User: An arginine on a helix of UDP-4-amino-4,6-dideoxy-N-acetyl-beta-L-altrosamine N-acetyltransferase meets an aromatic ring, an acid and another arginine from a nanobody. How does the nanobody sit on this target?

Target sequence: MVRRWRNHPEVRRWMYTDHEISVEEHKEFVENLKRDKRNFYYLVCSEGKLIGVIYLNKVDLHNRNAYFGIYANPEEKIHGAGLILERSAISLAFEVAGLHTLKLEVIEDNERATNFYKRMGFVEEGRLREFVFKDGRWKDVIVMGMINPASERAL

Starting nanobody: QVQLVETGGGLVQPGGSLRLSCTASGFTFAYSFMNWVRQAPGKGLEWLSGIIGNGNTSYYADSVKGRFTISRDNAKNTLYLQMNSLQPDDTAVYFCAKEKLTPTPGLIIREIFGYWGQGTQVTVSS

The two are predicted to dock like this:
């Protein structure tokens, strides 16, 4: 899984042509959000390094919400990768996609992630009891959310 | 259009203090991670400090810890840098900076200092 994303054609393309993204490629991203209401996955490249992956899941442009997730590059340990990915996901969701609400899910024993997201402004909104089976036991999933402070309900 | 405008620079004696301001527009300031950087004569950019969107967590370079304090006022779309105990080595042009994300299908290019202002000169005379 991780090795495949290092060889992703879009990543290799940008490594050859310098970091400048055309205006047309950015417009295509926005237009794809309007057509596809499901899931979006992005490799994140910063300063020539592959930081990790951002997901936007269950994107709903009518109600202006989505779930997100991040996954740091396990092959190249980059200090602060989690912060970079989380900040990038918020900016993508609120600044680029114009969403009102962003949600995430964290397995209960990941207290570092839960505390990290609370500091970033996420609020615990619910708990899915025994929602996943992992490490030999049933575990709860914590649902957290963040509301875009600049978003207005009517467009 | 992202716009960042730094003010508050000037001439100050060693040991003095200054407060820099950065007024932001063209983006949602309240969720953006914001930075202060500086460029001394003949040197590259030096990152000084960063602050998360809600203001609850701040980060500092070792060179300025204990002397500089970053803060923000999200109601005024303004970032601040309080600089105390200034020394001649602090002479530089000071910039506020914002990350720039350029998303495409399958890839995001992140530029750590993709947006920055014209800067404000700070001169510490010995």
């Amino acid at each position: 899984m991780v090795r495949r994303w290092r060889n992703h054609p879009e990543v290799r393309r940008w490594m050859y042509t310098d970091h400048e993204i055309s205006v047309e490629e950015h417009k295509e991203f926005v237009e794809n959000l309007k057509r596809d209401k499901r899931n979006f996955y992005y490799l994140v490249c910063s300063e020539g390094k592959l930081i990790g992956v951002i997901y936007l899941n269950k994107v709903d442009l009518h109600n202006r919400n989505a779930y997100f997730g991040i996954y740091a590059n396990p092959e190249e340990k980059i200090h602060g990768a989690g912060l970079i990915l989380e900040r990038s996901a918020i900016s993508l969701a609120f600044e680029v996609a114009g969403l009102h609400t962003l949600k995430l899910e964290v397995i209960e024993d990941n207290e570092r992630a839960t505390n990290f997201y609370k500091r970033m402004g996420f609020v615990e909104e619910g708990r899915l009891r025994e929602f996943v089976f992992k490490d030999g036991r049933w575990k709860d999933v914590i649902v957290m959310g963040m509301i875009n402070p600049a978003s207005e309900r009517a467009l | 259009q992202v716009q960042l405008v730094e003010t508050g620079g000037g001439l100050v004696q060693p040991g003095g203090s200054l407060r820099l301001s950065c007024t932001a527009s063209g983006f949602t300031f309240a969720y953006s991670f914001m930075n202060w950087v500086r460029q001394a004569p003949g040197k590259g950019l030096e990152w000084l400090s960063g602050i998360i969107g809600n203001g609850n967590t701040s980060y500092y370079a070792d060179s300025v810890k204990g002397r500089f304090t970053i803060s923000r006022d999200n109601a005024k779309n303004t970032l601040y840098l309080q600089m105390n105990s200034l020394q001649p080595d602090d002479t530089a042009v000071y910039f506020c900076a914002k990350e720039k994300l350029t998303p495409t299908p399958g890839l995001i290019i992140r530029e750590i200092f993709g947006y920055w202002g014209q800067g404000t000169q700070v001169t510490v005379s010995s």

Advisor: Every structure and binding effect here is inferred by computation rather than observed. That arginine is target R87, beside binder F33, E99 and R110. The nanobody's CDR3 loop pairs its backbone with a target strand at L43 and C45, CDR1 lies against target F94, E95 and P149, and CDR2 reaches target R119 and M120. Numbering is sequential along each chain and follows no antibody scheme.

User: Binder F33 rests against target R87. Does F33A make this nanobody stickier?

Advisor: No, it is predicted to be less sticky, so the starting design remains the current lead. No reliable pose emerges for the mutant. An aromatic ring can lie against arginine's flat, positive end, and alanine is probably too small to replace that contact.

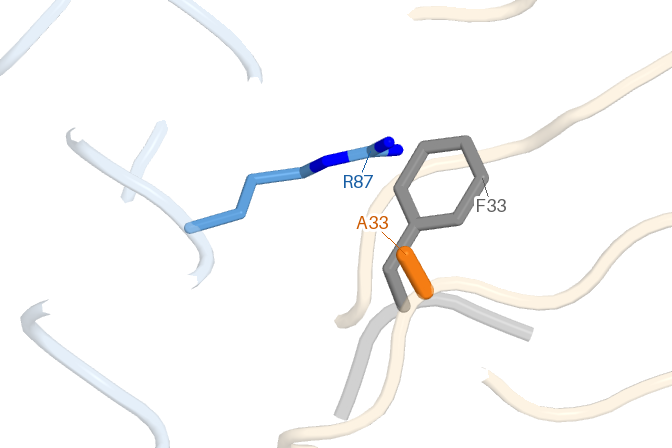
Binder F33A beside target R87, with the old side chain in gray, the new one in orange and the target in blue. Here and below, any dashes link polar atoms that lie close in one sampled model; the description keeps to bonds found in a majority of the models.

User: F33E replaces the same ring on target R87 with an acid. What is the binding consequence?

Advisor: Decline, and the predicted drop is large. The mutant cannot be placed with confidence. Opposite charges might seem a good match, but binder E99 already pairs with this arginine, so a second acid may crowd negative charge together while giving up the ring's packing.

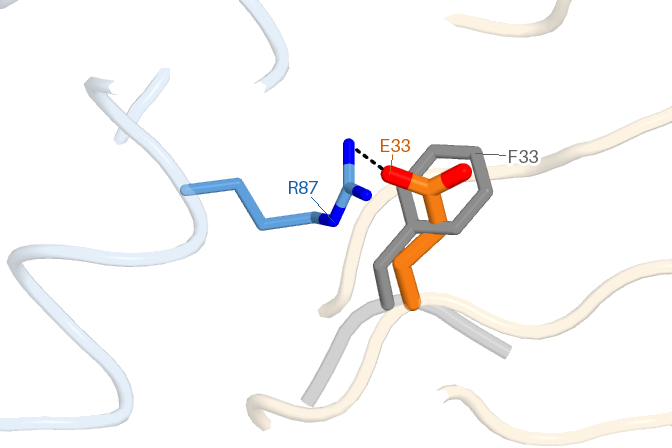
Binder F33E beside target R87.

User: Binder E99, in CDR3, forms a salt bridge with target R87. What's the binding outcome of E99Q?

Advisor: A large predicted reduction, with no dependable pose. Glutamine has nearly the shape of glutamate but is neutral, which suggests that the charged carboxylate matters here.

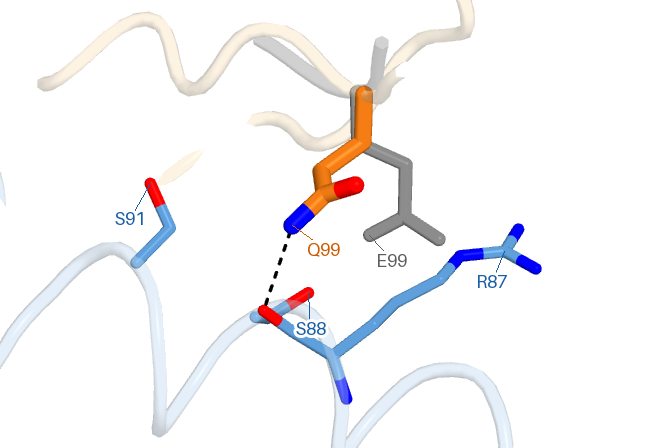
Binder E99Q with target R87, S88 and S91.

User: F33Q puts a neutral amide where the binder's ring meets target R87. How does it fare against the current lead?

Advisor: It fares worse in the prediction, and its placement is uncertain. Small, acidic and neutral polar replacements all fall short, so the broad face of phenylalanine is probably what suits this spot.

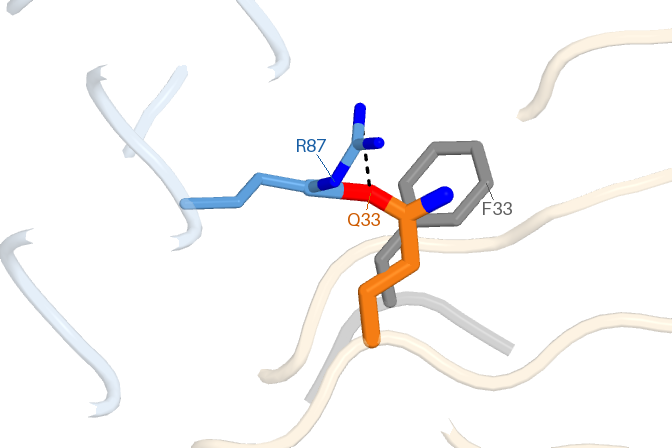
Binder F33Q beside target R87.

User: In CDR3, binder L101 touches target S88, binder E111 grazes target E47, and binder I112 both packs against E47 and hydrogen-bonds to it through the backbone. Would swapping the current lead for L101Y+E111G+I112L improve our hit?

Advisor: No, a major setback is predicted, and there is no trustworthy pose to inspect. Tyrosine may be too bulky against the target helix, or glycine may loosen the loop, but no single substitution can be blamed.

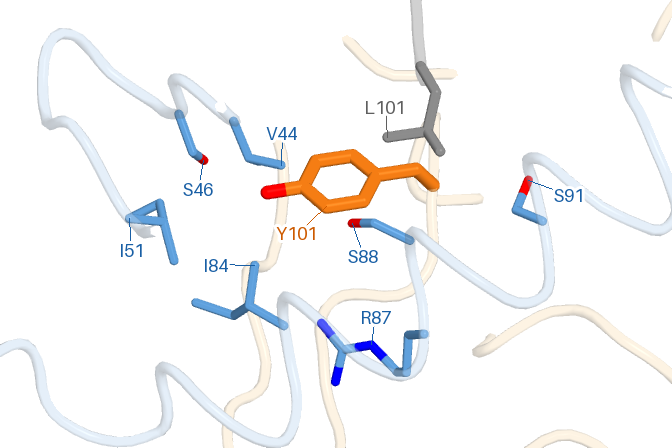
Binder L101Y, with the mutant laid onto the earlier design's pose, among target residues including I84, R87, S88 and S91.

User: Binder I112 has that packing and backbone hydrogen bond with target E47. Does I112P make the nanobody stickier?

Advisor: Yes, it is predicted to be stickier, and it becomes the current lead. Binder P112 still lies against target E47, although the hydrogen bond goes. Binder P103 also loses contact with target H26 and F29, as does binder P105 with target E28. These losses don't explain the gain. Proline restricts the backbone and may help hold CDR3 in a suitable shape.

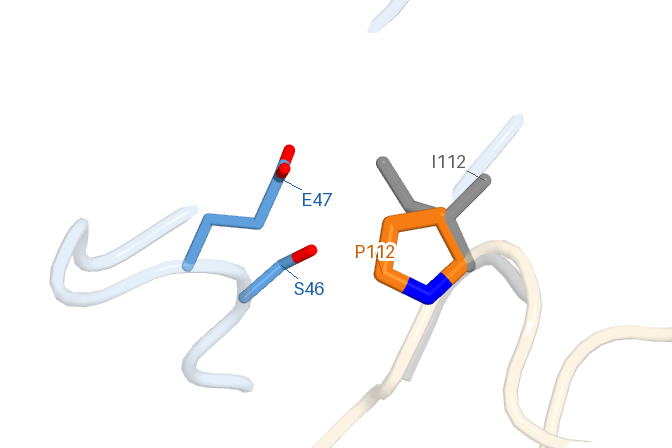
Binder I112P with target S46 and E47.

User: Binder Y31, in CDR1, touches target F94, E95, N148 and P149 and hydrogen-bonds to the backbone of E95. What verdict describes the effect of Y31I?

Advisor: Improvement, as computed, so Y31I joins I112P in the current lead. Binder I31 keeps target F94, E95 and P149 and reaches I90, giving up N148 and the hydrogen bond. Binder N54 gains a hydrogen bond to the backbone of target M120. A compact, branched hydrocarbon probably fits this largely nonpolar patch better than tyrosine does.

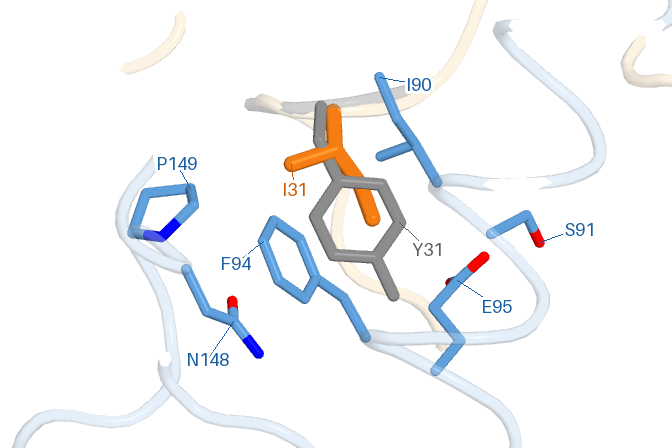
Binder Y31I with target I90, S91, F94, E95, N148 and P149.

User: Binder F33 and E99 both engage target R87, while binder I108 packs against target Y42 and V44 and pairs its backbone with target L43 and C45. What's the outcome of F33L+E99A+I108V?

Advisor: A steep reduction in predicted binding, with no reliable pose. Removing both the ring and the acid beside target R87 is the likely cause, given the single substitutions at those positions, though this mutant cannot separate the three effects.

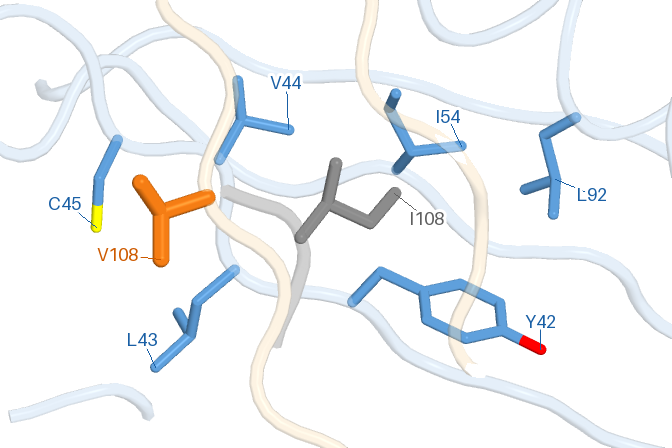
Binder I108V with target Y42, L43, V44, C45, I54 and L92.

User: E99D shortens the binder acid that packs against target R87 and forms the salt bridge. How does it fare compared with the current lead?

Advisor: It is predicted to fare far worse. Binder D99 makes no lasting contact with the target, the pose shifts, and binder N54 loses its hydrogen bond to target M120. Taken with E99Q, this suggests that the position needs glutamate's reach as well as its carboxylate.

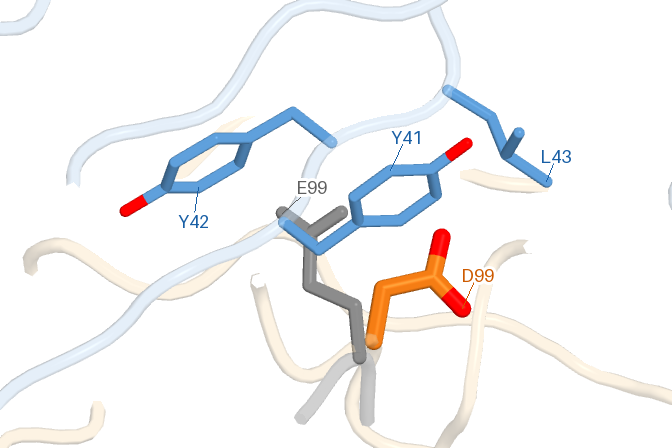
Binder E99D, with the old binder laid onto the new pose and target Y41, Y42 and L43 drawn.

User: Binder S32 only brushes target E95, and binder T57 hardly reaches target R119. Binder I108 sits on target Y42 and V44 along the paired strand. Would swapping to S32E+T57F+I108V improve our hit?

Advisor: Yes, an improvement is predicted, and all three substitutions enter the current lead. Binder E32 hydrogen-bonds to target S91, despite the nearby negative charge of target E95. Binder F57 lies against target R119, another ring beside an arginine. Binder V108 keeps the backbone pairing and target Y42, trading target V44 for L92.

Elsewhere, binder T28 exchanges packing for a hydrogen bond with target E95, and binder N54 loses its bond to target M120. Binder E99 gives up its salt bridge and instead packs against and hydrogen-bonds to target S88, so its value may extend beyond pairing with R87. The new packing and hydrogen bonds plausibly outweigh the losses, but no substitution can take the credit alone.

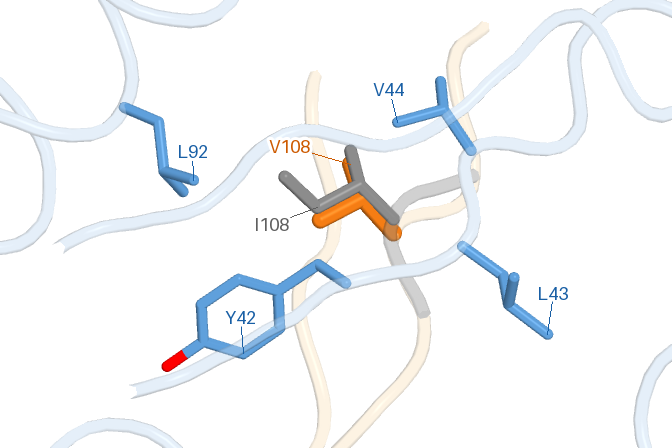
Binder I108V, with the old binder laid onto the new pose, beside target Y42, L43, V44 and L92.

User: Binder F33 rests on target R87, binder P105 has no stable contact, and binder G106 pairs its backbone with target L43. Does F33Q+P105L+G106F make the nanobody stickier?

Advisor: No, it is expected to be less sticky. Binder Q33 touches and hydrogen-bonds to target R87, binder L105 meets target N32, and binder F106 reaches target E10 while keeping its backbone bond. Binder T104 also picks up target W14. The added contacts don't account for the decline. F33Q is a suspect because it also does worse alone, though replacing proline and glycine could strain the loop.

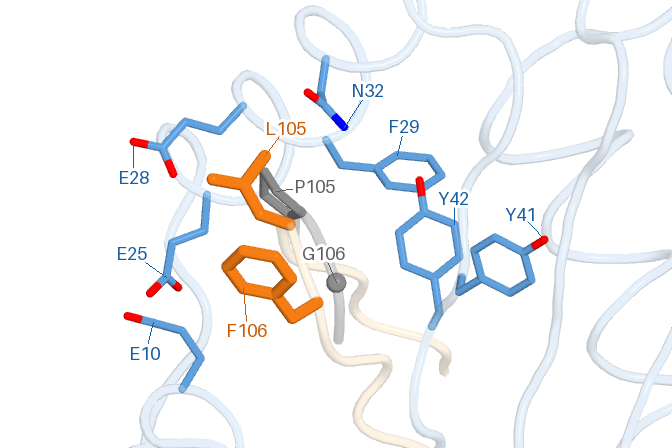
Binder P105L+G106F among target residues including E10, N32, Y41 and Y42.

User: Binder T28 hydrogen-bonds to target E95 and touches target A150, binder F57 lies on target R119, and binder L107 contacts target L43. What follows from T28D+F57S+L107I?

Advisor: Decline, predicted to be severe. The mutant has no convincing pose. Aspartate may be repelled by target E95, and serine cannot offer target R119 a ring, but the individual contributions are unresolved.

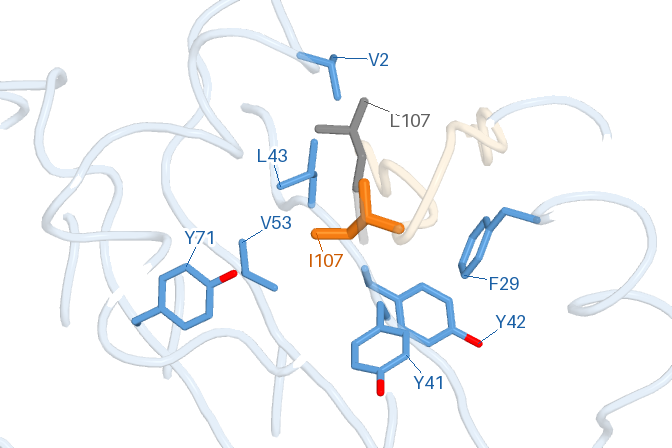
Binder L107I among target residues including F29, Y41, Y42 and L43.

User: What's the binding outcome of L107R, which puts a charge in place of the binder leucine on target L43?

Advisor: No meaningful shift is predicted, so the current lead stays. Binder R107 leans on target C45 instead. This stretch probably depends more on its neighbors' backbone hydrogen bonds than on this side chain.

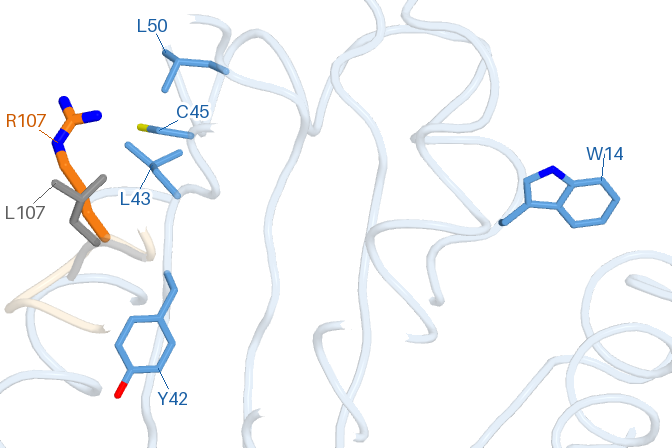
Binder L107R with target W14, Y42, L43, C45 and L50.

User: How does L107I alone fare, changing that same leucine on target L43?

Advisor: It fares about equally in the prediction and is not carried forward. Binder I107 only skims target Y42, L43 and C45, again suggesting a tolerant position. That points to T28D, F57S or both as the likely trouble in T28D+F57S+L107I.

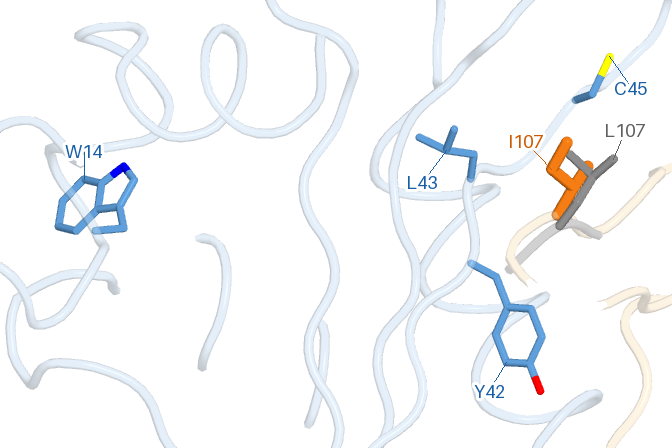
Binder L107I with target W14, Y42, L43 and C45.

User: Binder P103 sits against target L92 and V96. Would swapping the current lead for P103V improve our hit?

Advisor: No, it is modelled as a lateral change, and the current lead stands. Binder V103 keeps both contacts and adds target Y42. Binder V108 trades target L92 for V44, binder I52 gains target R119, and binder E32 is no longer close to target E95. Either small nonpolar side chain seems able to cover this patch.

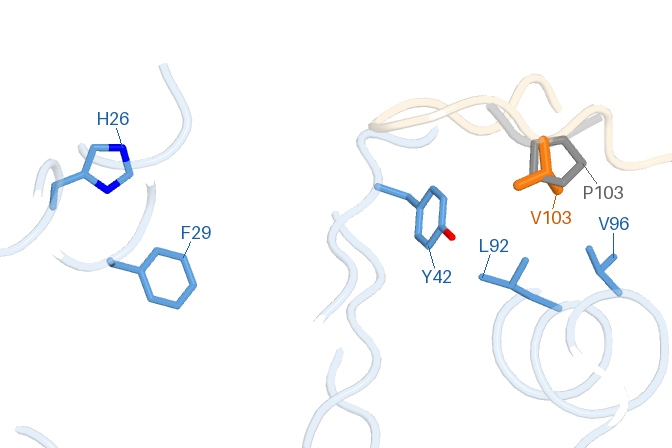
Binder P103V with target H26, F29, Y42, L92 and V96.

User: Which design is best overall, and what does this target want from a binder?

Advisor: The best carries Y31I+S32E+T57F+I108V+I112P and is predicted to bind far better than the start, with a confidently modelled interface.

Its sequence: QVQLVETGGGLVQPGGSLRLSCTASGFTFAIEFMNWVRQAPGKGLEWLSGIIGNGNFSYYADSVKGRFTISRDNAKNTLYLQMNSLQPDDTAVYFCAKEKLTPTPGLVIREPFGYWGQGTQVTVSS

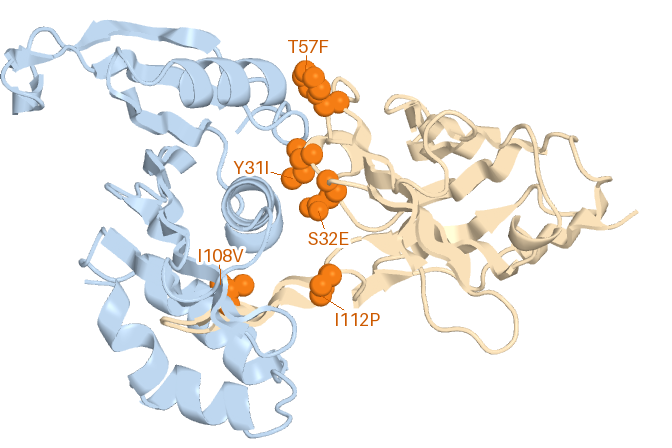
The whole final complex, with the target in pale blue, the binder in pale orange and side chains that differ from the start as orange spheres.

The predictions most clearly favor keeping the ring of binder F33 against target R87, and a full-length glutamate at binder position 99, near target R87 and S88. They also favor isoleucine at binder position 31, against target F94 and P149, and proline at binder position 112, beside target E47. The backbones of binder G106, V108 and R110 hold the target strand at L43 and C45.

Binder E32, F57 and V108 are favored as a set, supplying a hydrogen bond to target S91, a ring on target R119 and nonpolar packing on target Y42 and L92. Binder position 107 tolerates leucine, isoleucine or arginine, and position 103 accepts proline or valine.

The predictions argue against small or polar residues at binder position 33, against shortening or neutralizing binder E99 and, less certainly, against combining an acid at binder position 28 with loss of the ring at 57.